# Mutating a minibinder against NudI

The target was the nucleoside triphosphatase NudI, and the binder was a 70-residue minibinder.

Target sequence: MRAIIVRDGRLLLVNAYPGDRSDLWCAPGGGVEPGQSLPDNLRREVREECGLTIEVGPLALVNEFHDPESGFHQVDLFFRCAITAGRIDPAWTDPDNVVHSRHFFAPAELGSIRLKPDSLTRVAFGNGGVPHYDPLEVLVP

Starting binder sequence: GMTKDEIFLERLKNKKTLEEAVDFAYENYDSFLAVLPEEFAMALASTAKSQRRKVIELFVKKALKKLRAQ

The predicted pose of the binder on its target:
């Protein structure tokens, strides 16, 4: 699950995976653990990764990744969220040591970074309405 | 000599069983992410902790098939 958070016209993104060699950005969030609702999972992940308290709103984007060779298949759900407390603190430490970079990007800045999924910018700054479905994306062989 | 990535891949390639290779990648998670294609690395990083080892097994199987075919 992922959170689409737009504040003051800027989209919140985090590093897509740990390490200093990735320049890929994505929406904050993560996998769904058993025993918690989808909103509870997302609130926990955003708190851990960004130090933010959020309200989870409507579903905005559904995305799939599939690698036929390995049989890996992932469905990702993106919810529009609003910050209700907290702020981005450069000293914030993700207890899992996964997220180390957090930034609110203006639309003009998004063209100069690498982010996934490709549809995220359009959905994030769109009007809401019916959730967008990305077709099944095959991972590189 | 060899880079850190090349050393990691050589060690992975030479594990005697799939279980040993999966254990190695699991215990060296950041090193494993660094050698995956970026979409796979992102997908693994997005995986719930309770499912992490299962996804690592899928990706290790694929990696070993490719490494041993070279």
């Amino acid at each position: 699950m992922r959170a689409i958070i737009v504040r003051d016209g800027r989209l919140l993104l985090v590093n897509a995976y740990p390490g200093d060699r990735s320049d890929l950005w994505c929406a904050p969030g993560g996998g769904v653990e058993p025993g918690q609702s989808l909103p509870d999972n997302l609130r926990r992940e955003v708190r851990e990764e960004c130090g933010l308290t959020i309200e989870v709103g409507p579903l905005a984007l559904v995305n799939e990744f599939h690698d036929p060779e390995s049989g890996f298949h992932q469905v990702d759900l993106f919810f529009r969220c609003a910050i209700t407390a907290g702020r981005i603190d450069p000293a914030w430490t993700d207890p899992d040591n996964v997220v180390h970079s957090r930034h609110f990007f203006a639309p003009a800045e998004l063209g100069s970074i690498r982010l996934k999924p490709d549809s995220l910018t359009r959905v994030a700054f769109g009007n809401g309405g019916v959730p967008h479905y990305d077709p099944l994306e095959v991972l590189v062989p | 000599g060899m880079t850190k990535d090349e050393i990691f891949l050589e060690r992975l390639k030479n594990k005697k069983t799939l279980e040993e290779a999966v254990d190695f990648a699991y215990e060296n998670y950041d090193s494993f992410l660094a050698v995956l294609p970026e979409e796979f690395a992102m997908a693994l990083a997005s995986t719930a902790k309770s499912q992490r080892r299962k996804v690592i097994e899928l990706f290790v199987k694929k990696a070993l098939k490719k490494l041993r075919a070279q």

All structures and changes in binding described here were predicted computationally, and none was confirmed by measurement.

## Helix 4 and its neighbors

The first trial made the mutation P37W in the loop before the binder's helix 4, where the proline had no steady contact with the target. Swapping in P37W gave a weaker predicted binder than the starting design, which remained the baseline. The tryptophan packed against target P141, and nearby binder residues formed backbone hydrogen bonds to target Y17. However, binder M42 lost its packing on target A16, and binder A45 on target Y17. Replacing a rigid proline with a bulky ring may have unsettled helix 4.

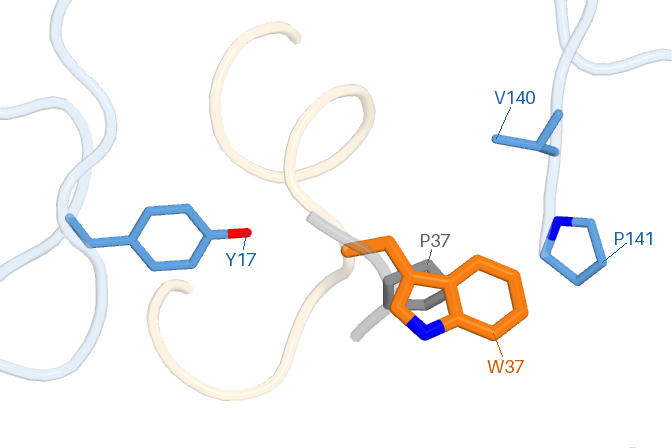
P37W beside target Y17, V140 and P141, with the old side chain in gray, the new one in orange and the target's residues in blue. Here and below, any dashes link polar atoms that lie close in one sampled model; the text follows the consensus of the predictions, so the two can differ.

Trial 2 combined F40M+F59H. Binder F40 had packed against target D67, L139 and V140, while F59, in helix 5, had rested on target F72. The pair weakened predicted binding and was dropped. H59 still touched target F72, but M40 no longer reached target V140. A flexible methionine and a more polar histidine probably covered these surfaces less well than phenylalanines, though their effects could not be separated.

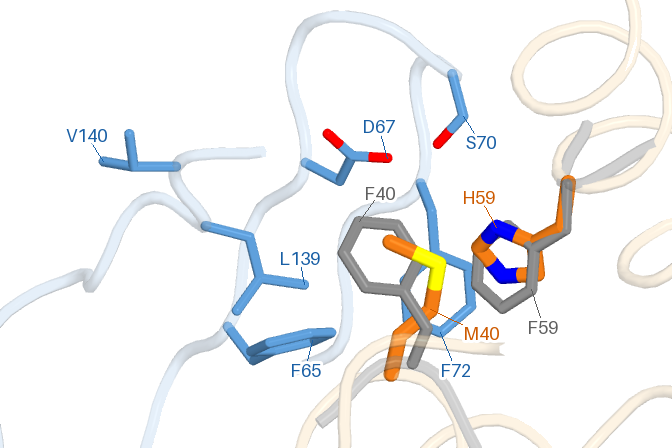
F40M+F59H with target F65, D67, S70, F72, L139 and V140.

Trial 3 introduced A43L+L58R. Both original residues had packed on target F72, and A43 also made a backbone hydrogen bond to target Q74. Once these mutations were in the sequence, expected affinity was far lower, and the baseline stood. The binder could not be placed reliably on the target. Crowding at position 43 or a charge beside the target's aromatic ring could each have been responsible.

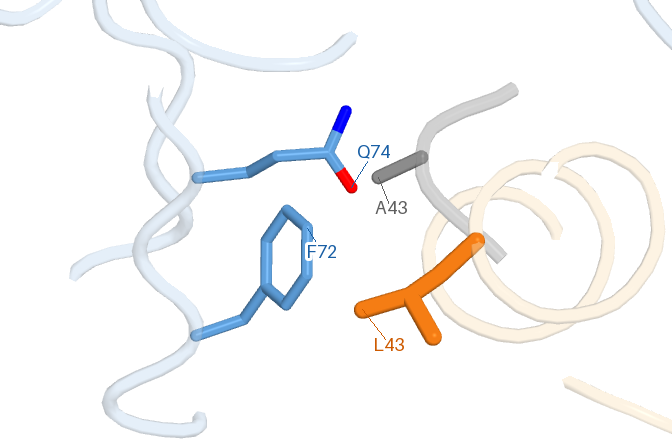
A43L with target F72 and Q74.

Trial 4 tested S46G in helix 4. The serine had hydrogen-bonded to target R2 and made a backbone-to-backbone hydrogen bond with target G31. Predicted binding by the S46G variant resembled that of the baseline, and the mutation was not adopted here. Glycine lost the bond to R2 but kept the one to G31, suggesting that the serine hydroxyl contributed little.

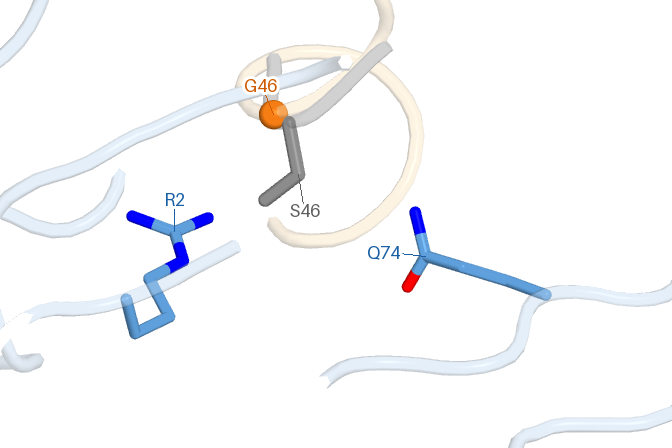
S46G with target R2 and Q74.

## Charged residues around the interface

Trial 5 placed K62Y in helix 5, where the lysine had formed salt bridges with target D67 and E69. With tyrosine swapped in, the binder ended up far weaker in the prediction, so the lysine stayed. No dependable bound arrangement emerged. The acidic patch probably needed a positive partner, which a bulky, neutral ring could not supply.

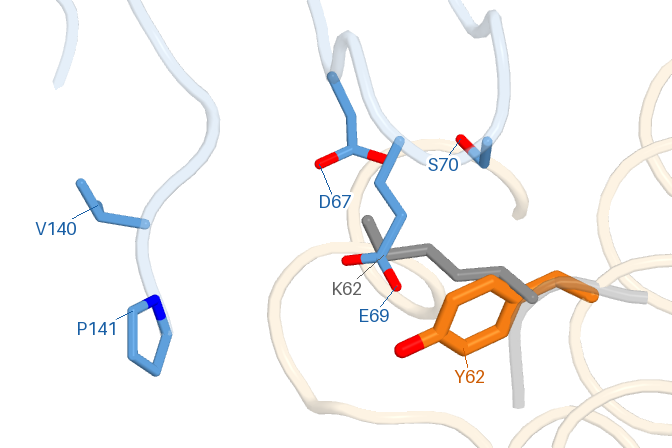
K62Y with target D67, E69, S70, V140 and P141.

Trial 6 made E38Q at the start of helix 4. The glutamate had packed on target L24 and formed a salt bridge with target R114, but it also lay close to the negatively charged target D23. E38Q strengthened predicted binding and became the new baseline. Glutamine hydrogen-bonded to both D23 and R114 and packed on target Y17. Next door, binder E39 gained a salt bridge with target K116 and a hydrogen bond to the backbone of target V140. An amide can both donate and accept hydrogen bonds, so it likely suited this mixed-charge site while removing the repulsion from D23.

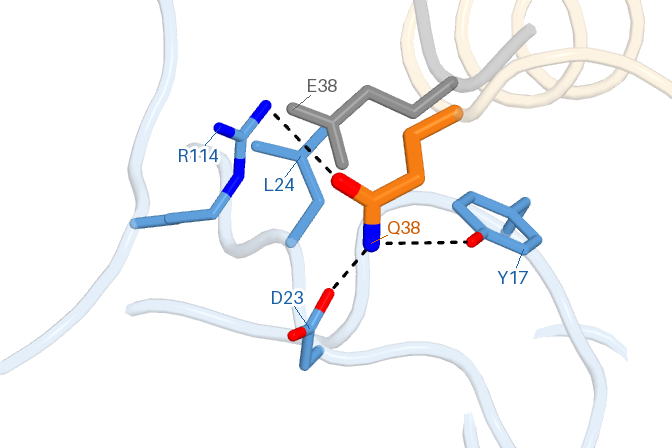
E38Q with target Y17, D23, L24 and R114.

## Contacts from helices 3 and 4

Trial 7 added D30L+S46G to that baseline. D30, in helix 3, had only grazed target P18, and S46 still bonded to target R2 and G31. With both mutations in place, computed affinity was higher, and both were carried forward with E38Q. L30 packed against target N97, while G46 kept the backbone bond to G31. Trading a charge for a nonpolar contact may have helped, especially as S46G had been neutral earlier. D30L was never tested alone, however, so the gain could be assigned only to the pair.

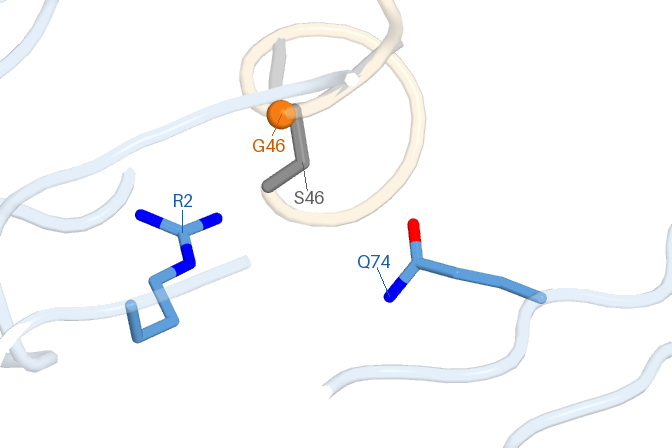
S46G with target R2 and Q74.

Trial 8 tested F40H. In the baseline, the phenylalanine lay against target D67, L139, V140 and P141. Modelled binding by the F40H variant trailed far behind that of the baseline, and F40 was retained. Histidine hydrogen-bonded to D67 and still packed on D67 and L139, but lost V140 and P141. As with methionine earlier, incomplete coverage of the target's nonpolar C-terminal stretch was a plausible cause, and the new hydrogen bond apparently did not compensate.

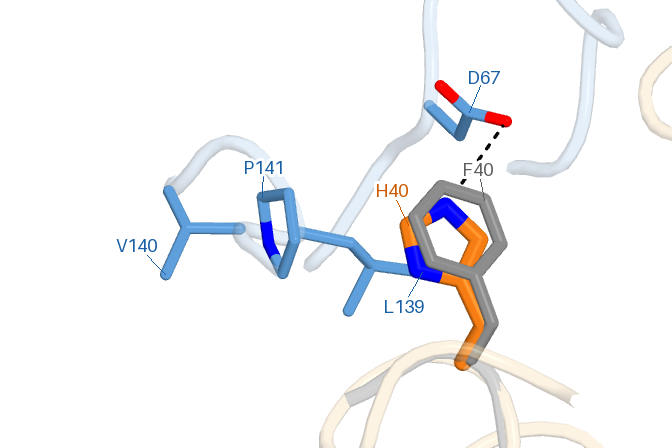
F40H with target D67, L139, V140 and P141.

## The start of helix 5

Trial 9 introduced K49L. The lysine had formed a salt bridge with target D96 and a backbone hydrogen bond to target E33. Swapping in leucine left a far weaker predicted binder, which was discarded. Its position on the target was too uncertain to read contacts from. Leucine could not pair with D96, so the missing charge was a likely explanation.

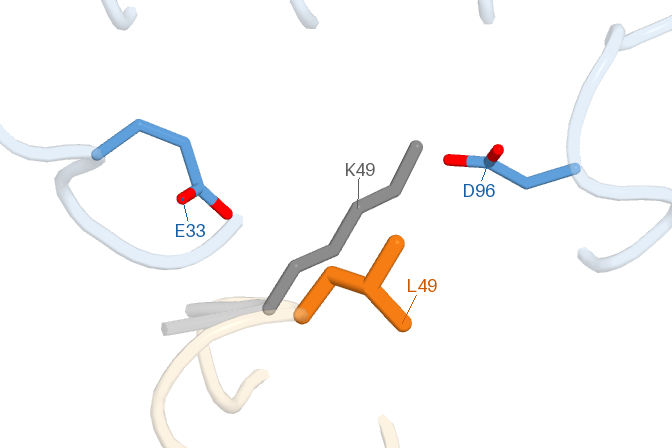
K49L with target E33 and D96.

Trial 10 changed the next residue with S50N. The serine had hydrogen-bonded to target E33 through both its side chain and its backbone. S50N left predicted binding essentially unchanged and was not kept. Asparagine merely brushed target P34, and the bonds to E33 from binder positions 49 and 50 disappeared. Those bonds may have been worth little, or new packing by binder E39 and M42 may have offset their loss.

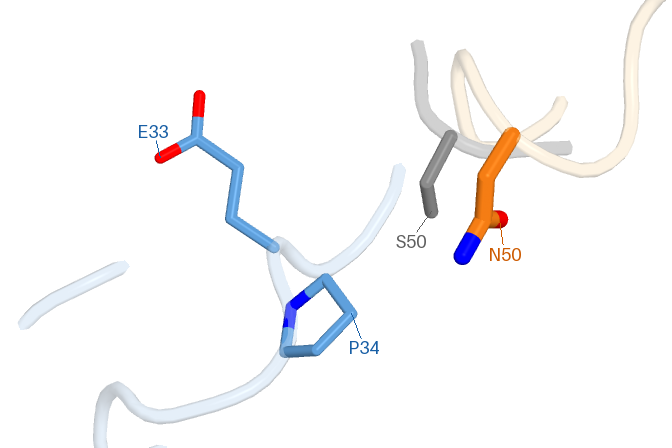
S50N with target E33 and P34.

Trial 11 paired A48L+K49M. A48, in the loop before helix 5, had packed against target G31, and K49 had engaged target E33 and D96. Once both were replaced, expected affinity was far lower, so the baseline held. The prediction offered no trustworthy placement of the binder. Methionine, like leucine at position 49, removed the charge facing D96, but the larger residue at position 48 might also have crowded G31.

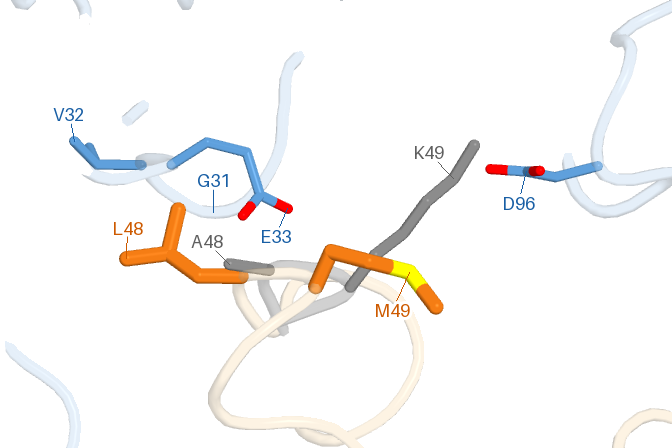
A48L+K49M laid onto the earlier design's pose, with target G31, V32, E33 and D96.

## Around the target's K116 and C-terminus

Trial 12 made E39Q. The glutamate had formed a salt bridge with target K116, packed on target V140 and hydrogen-bonded to that residue's backbone. Computed binding by the E39Q variant was similar to that of the baseline, which stayed in place. Glutamine gave up the salt bridge but preserved both interactions with V140, suggesting that reach and hydrogen bonding mattered more here than charge.

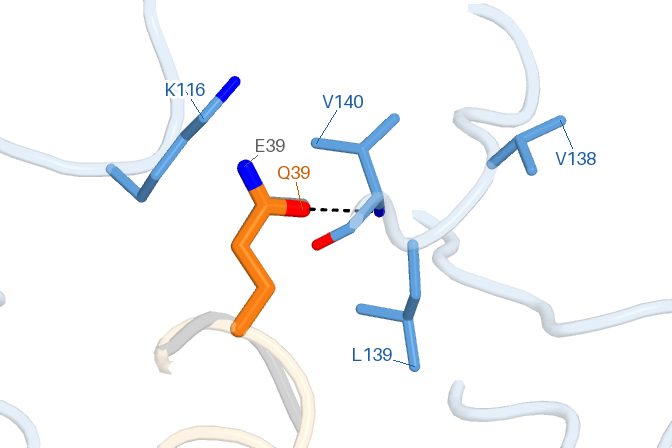
E39Q with target K116, V138, L139 and V140.

Trial 13 combined E39D+F40W. E39 had linked target K116 and V140, and F40 had covered target D67 and L139 through P141. With the pair swapped in, the binder ended up weaker in the model, and neither mutation was kept. The shorter aspartate made only glancing contacts. Tryptophan packed on D67 and L139 and hydrogen-bonded to the V140 backbone, but did not pack on V140 or P141. Either the lost reach or the altered ring fit could have caused the decline.

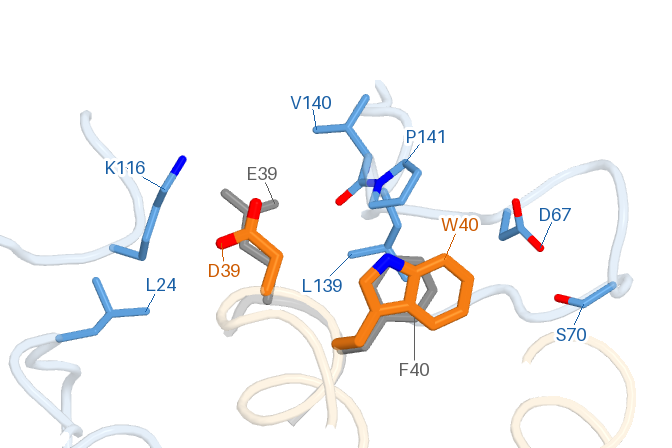
E39D+F40W with target L24, D67, S70, K116, L139, V140 and P141.

Trial 14 tested E39F+K62H, replacing the glutamate that met target K116 and V140 and the lysine that bridged target D67 and E69. The combination weakened predicted binding and was set aside. F39 packed on target L24, K116, L139 and V140 but lost the polar bonds. H62 hydrogen-bonded to E69 without forming salt bridges, and binder K65 also lost its bridge to E69. The added packing apparently did not repay these losses, although neither mutation was isolated.

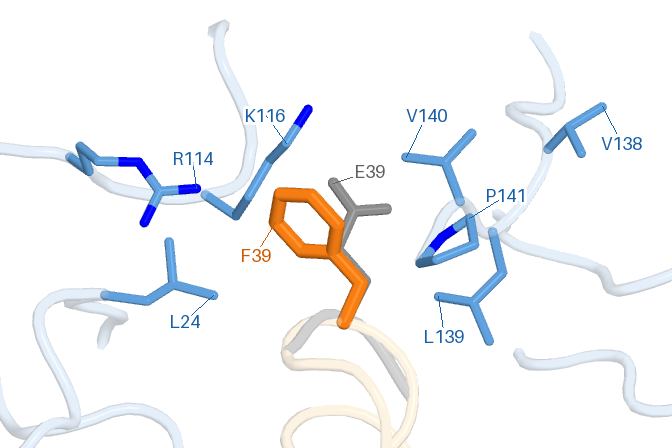
E39F with target L24, R114, K116, V138, L139, V140 and P141.

Trial 15 introduced E39R+A48E, where the original residues had contacted target K116 and V140, and target G31, respectively. Once these were in the sequence, modelled affinity was far lower, and the baseline remained. The binder adopted a different pose. R39 formed a salt bridge with target E49 and hydrogen-bonded to the backbone of target N15, A16 and G29, but lay near the like charge of target R2. Binder E48 had no steady partner. Repulsion from K116 or a poor fit against G31 may have disfavored the original pose.

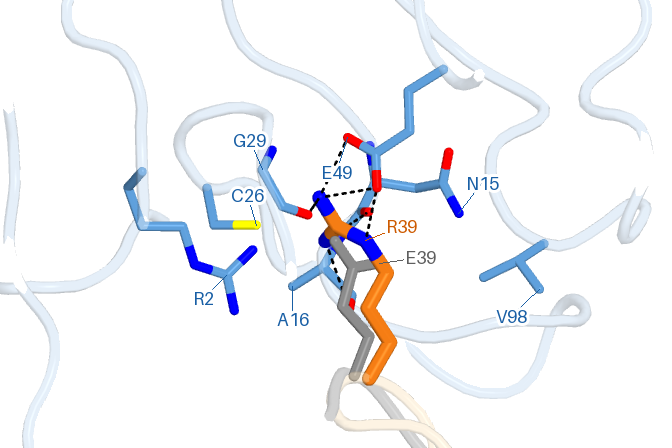
E39R, with the old binder laid onto the new pose, beside target R2, N15, A16, C26, G29, E49 and V98.

## Helix 3 at the interface edge

Trial 16 made Y29H, at a tyrosine that only lightly touched target V98. Predicted binding by the Y29H variant fell far below that of the baseline, so Y29 stayed. Histidine made no steady target contact, and binder A43 and K62 lost packing on target L139 and E69, respectively. These small changes did not explain so large a drop. The tyrosine may have supported the binder's own fold.

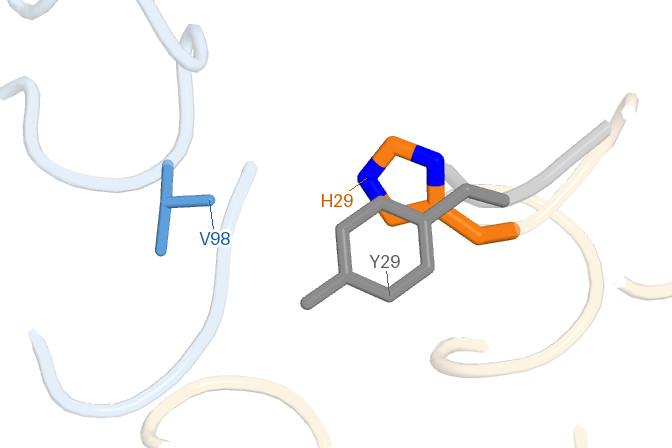
Y29H with target V98.

## What NudI wants from a binder

The best design carried D30L+E38Q+S46G. It was predicted to bind far better than the starting design, with a confidently modelled interface.

Final binder sequence: GMTKDEIFLERLKNKKTLEEAVDFAYENYLSFLAVLPQEFAMALAGTAKSQRRKVIELFVKKALKKLRAQ

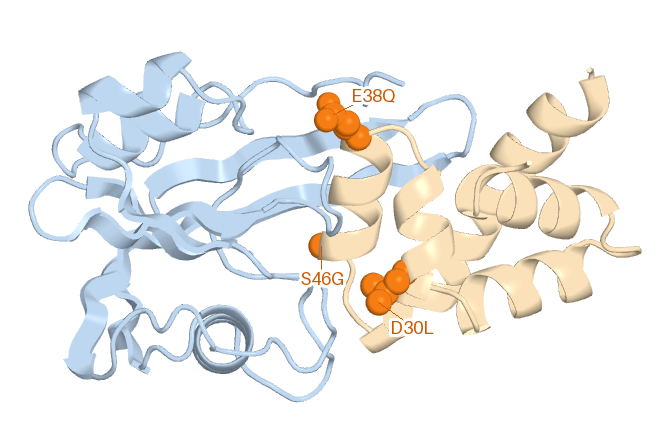
The whole final complex, with the target in pale blue, the binder in pale orange and the side chains that differ from the start as orange spheres.

The predictions favored an interface carried by binder helices 4 and 5. Its nonpolar contacts included F40 against the target's C-terminal stretch, and A43, V55, L58 and F59 around target F72. Lysines at binder positions 49 and 62 suited the acidic patches at target D96 and at D67 and E69. A neutral amide was preferred at position 38, between target D23 and R114, while position 39 accepted glutamate or glutamine reaching the target V140 backbone. Leucine at position 30 was favored together with glycine at 46, and the serine hydroxyls at 46 and 50 appeared dispensable.

The predictions argued against removing the charge at 49 or 62, placing an acid beside target D23, or replacing F40. They also disfavored tryptophan at 37 and histidine at 29, even though the original residues there hardly touched the target. Larger side chains at the close-packed alanines 43 and 48 looked risky too, although these were tested only alongside other mutations.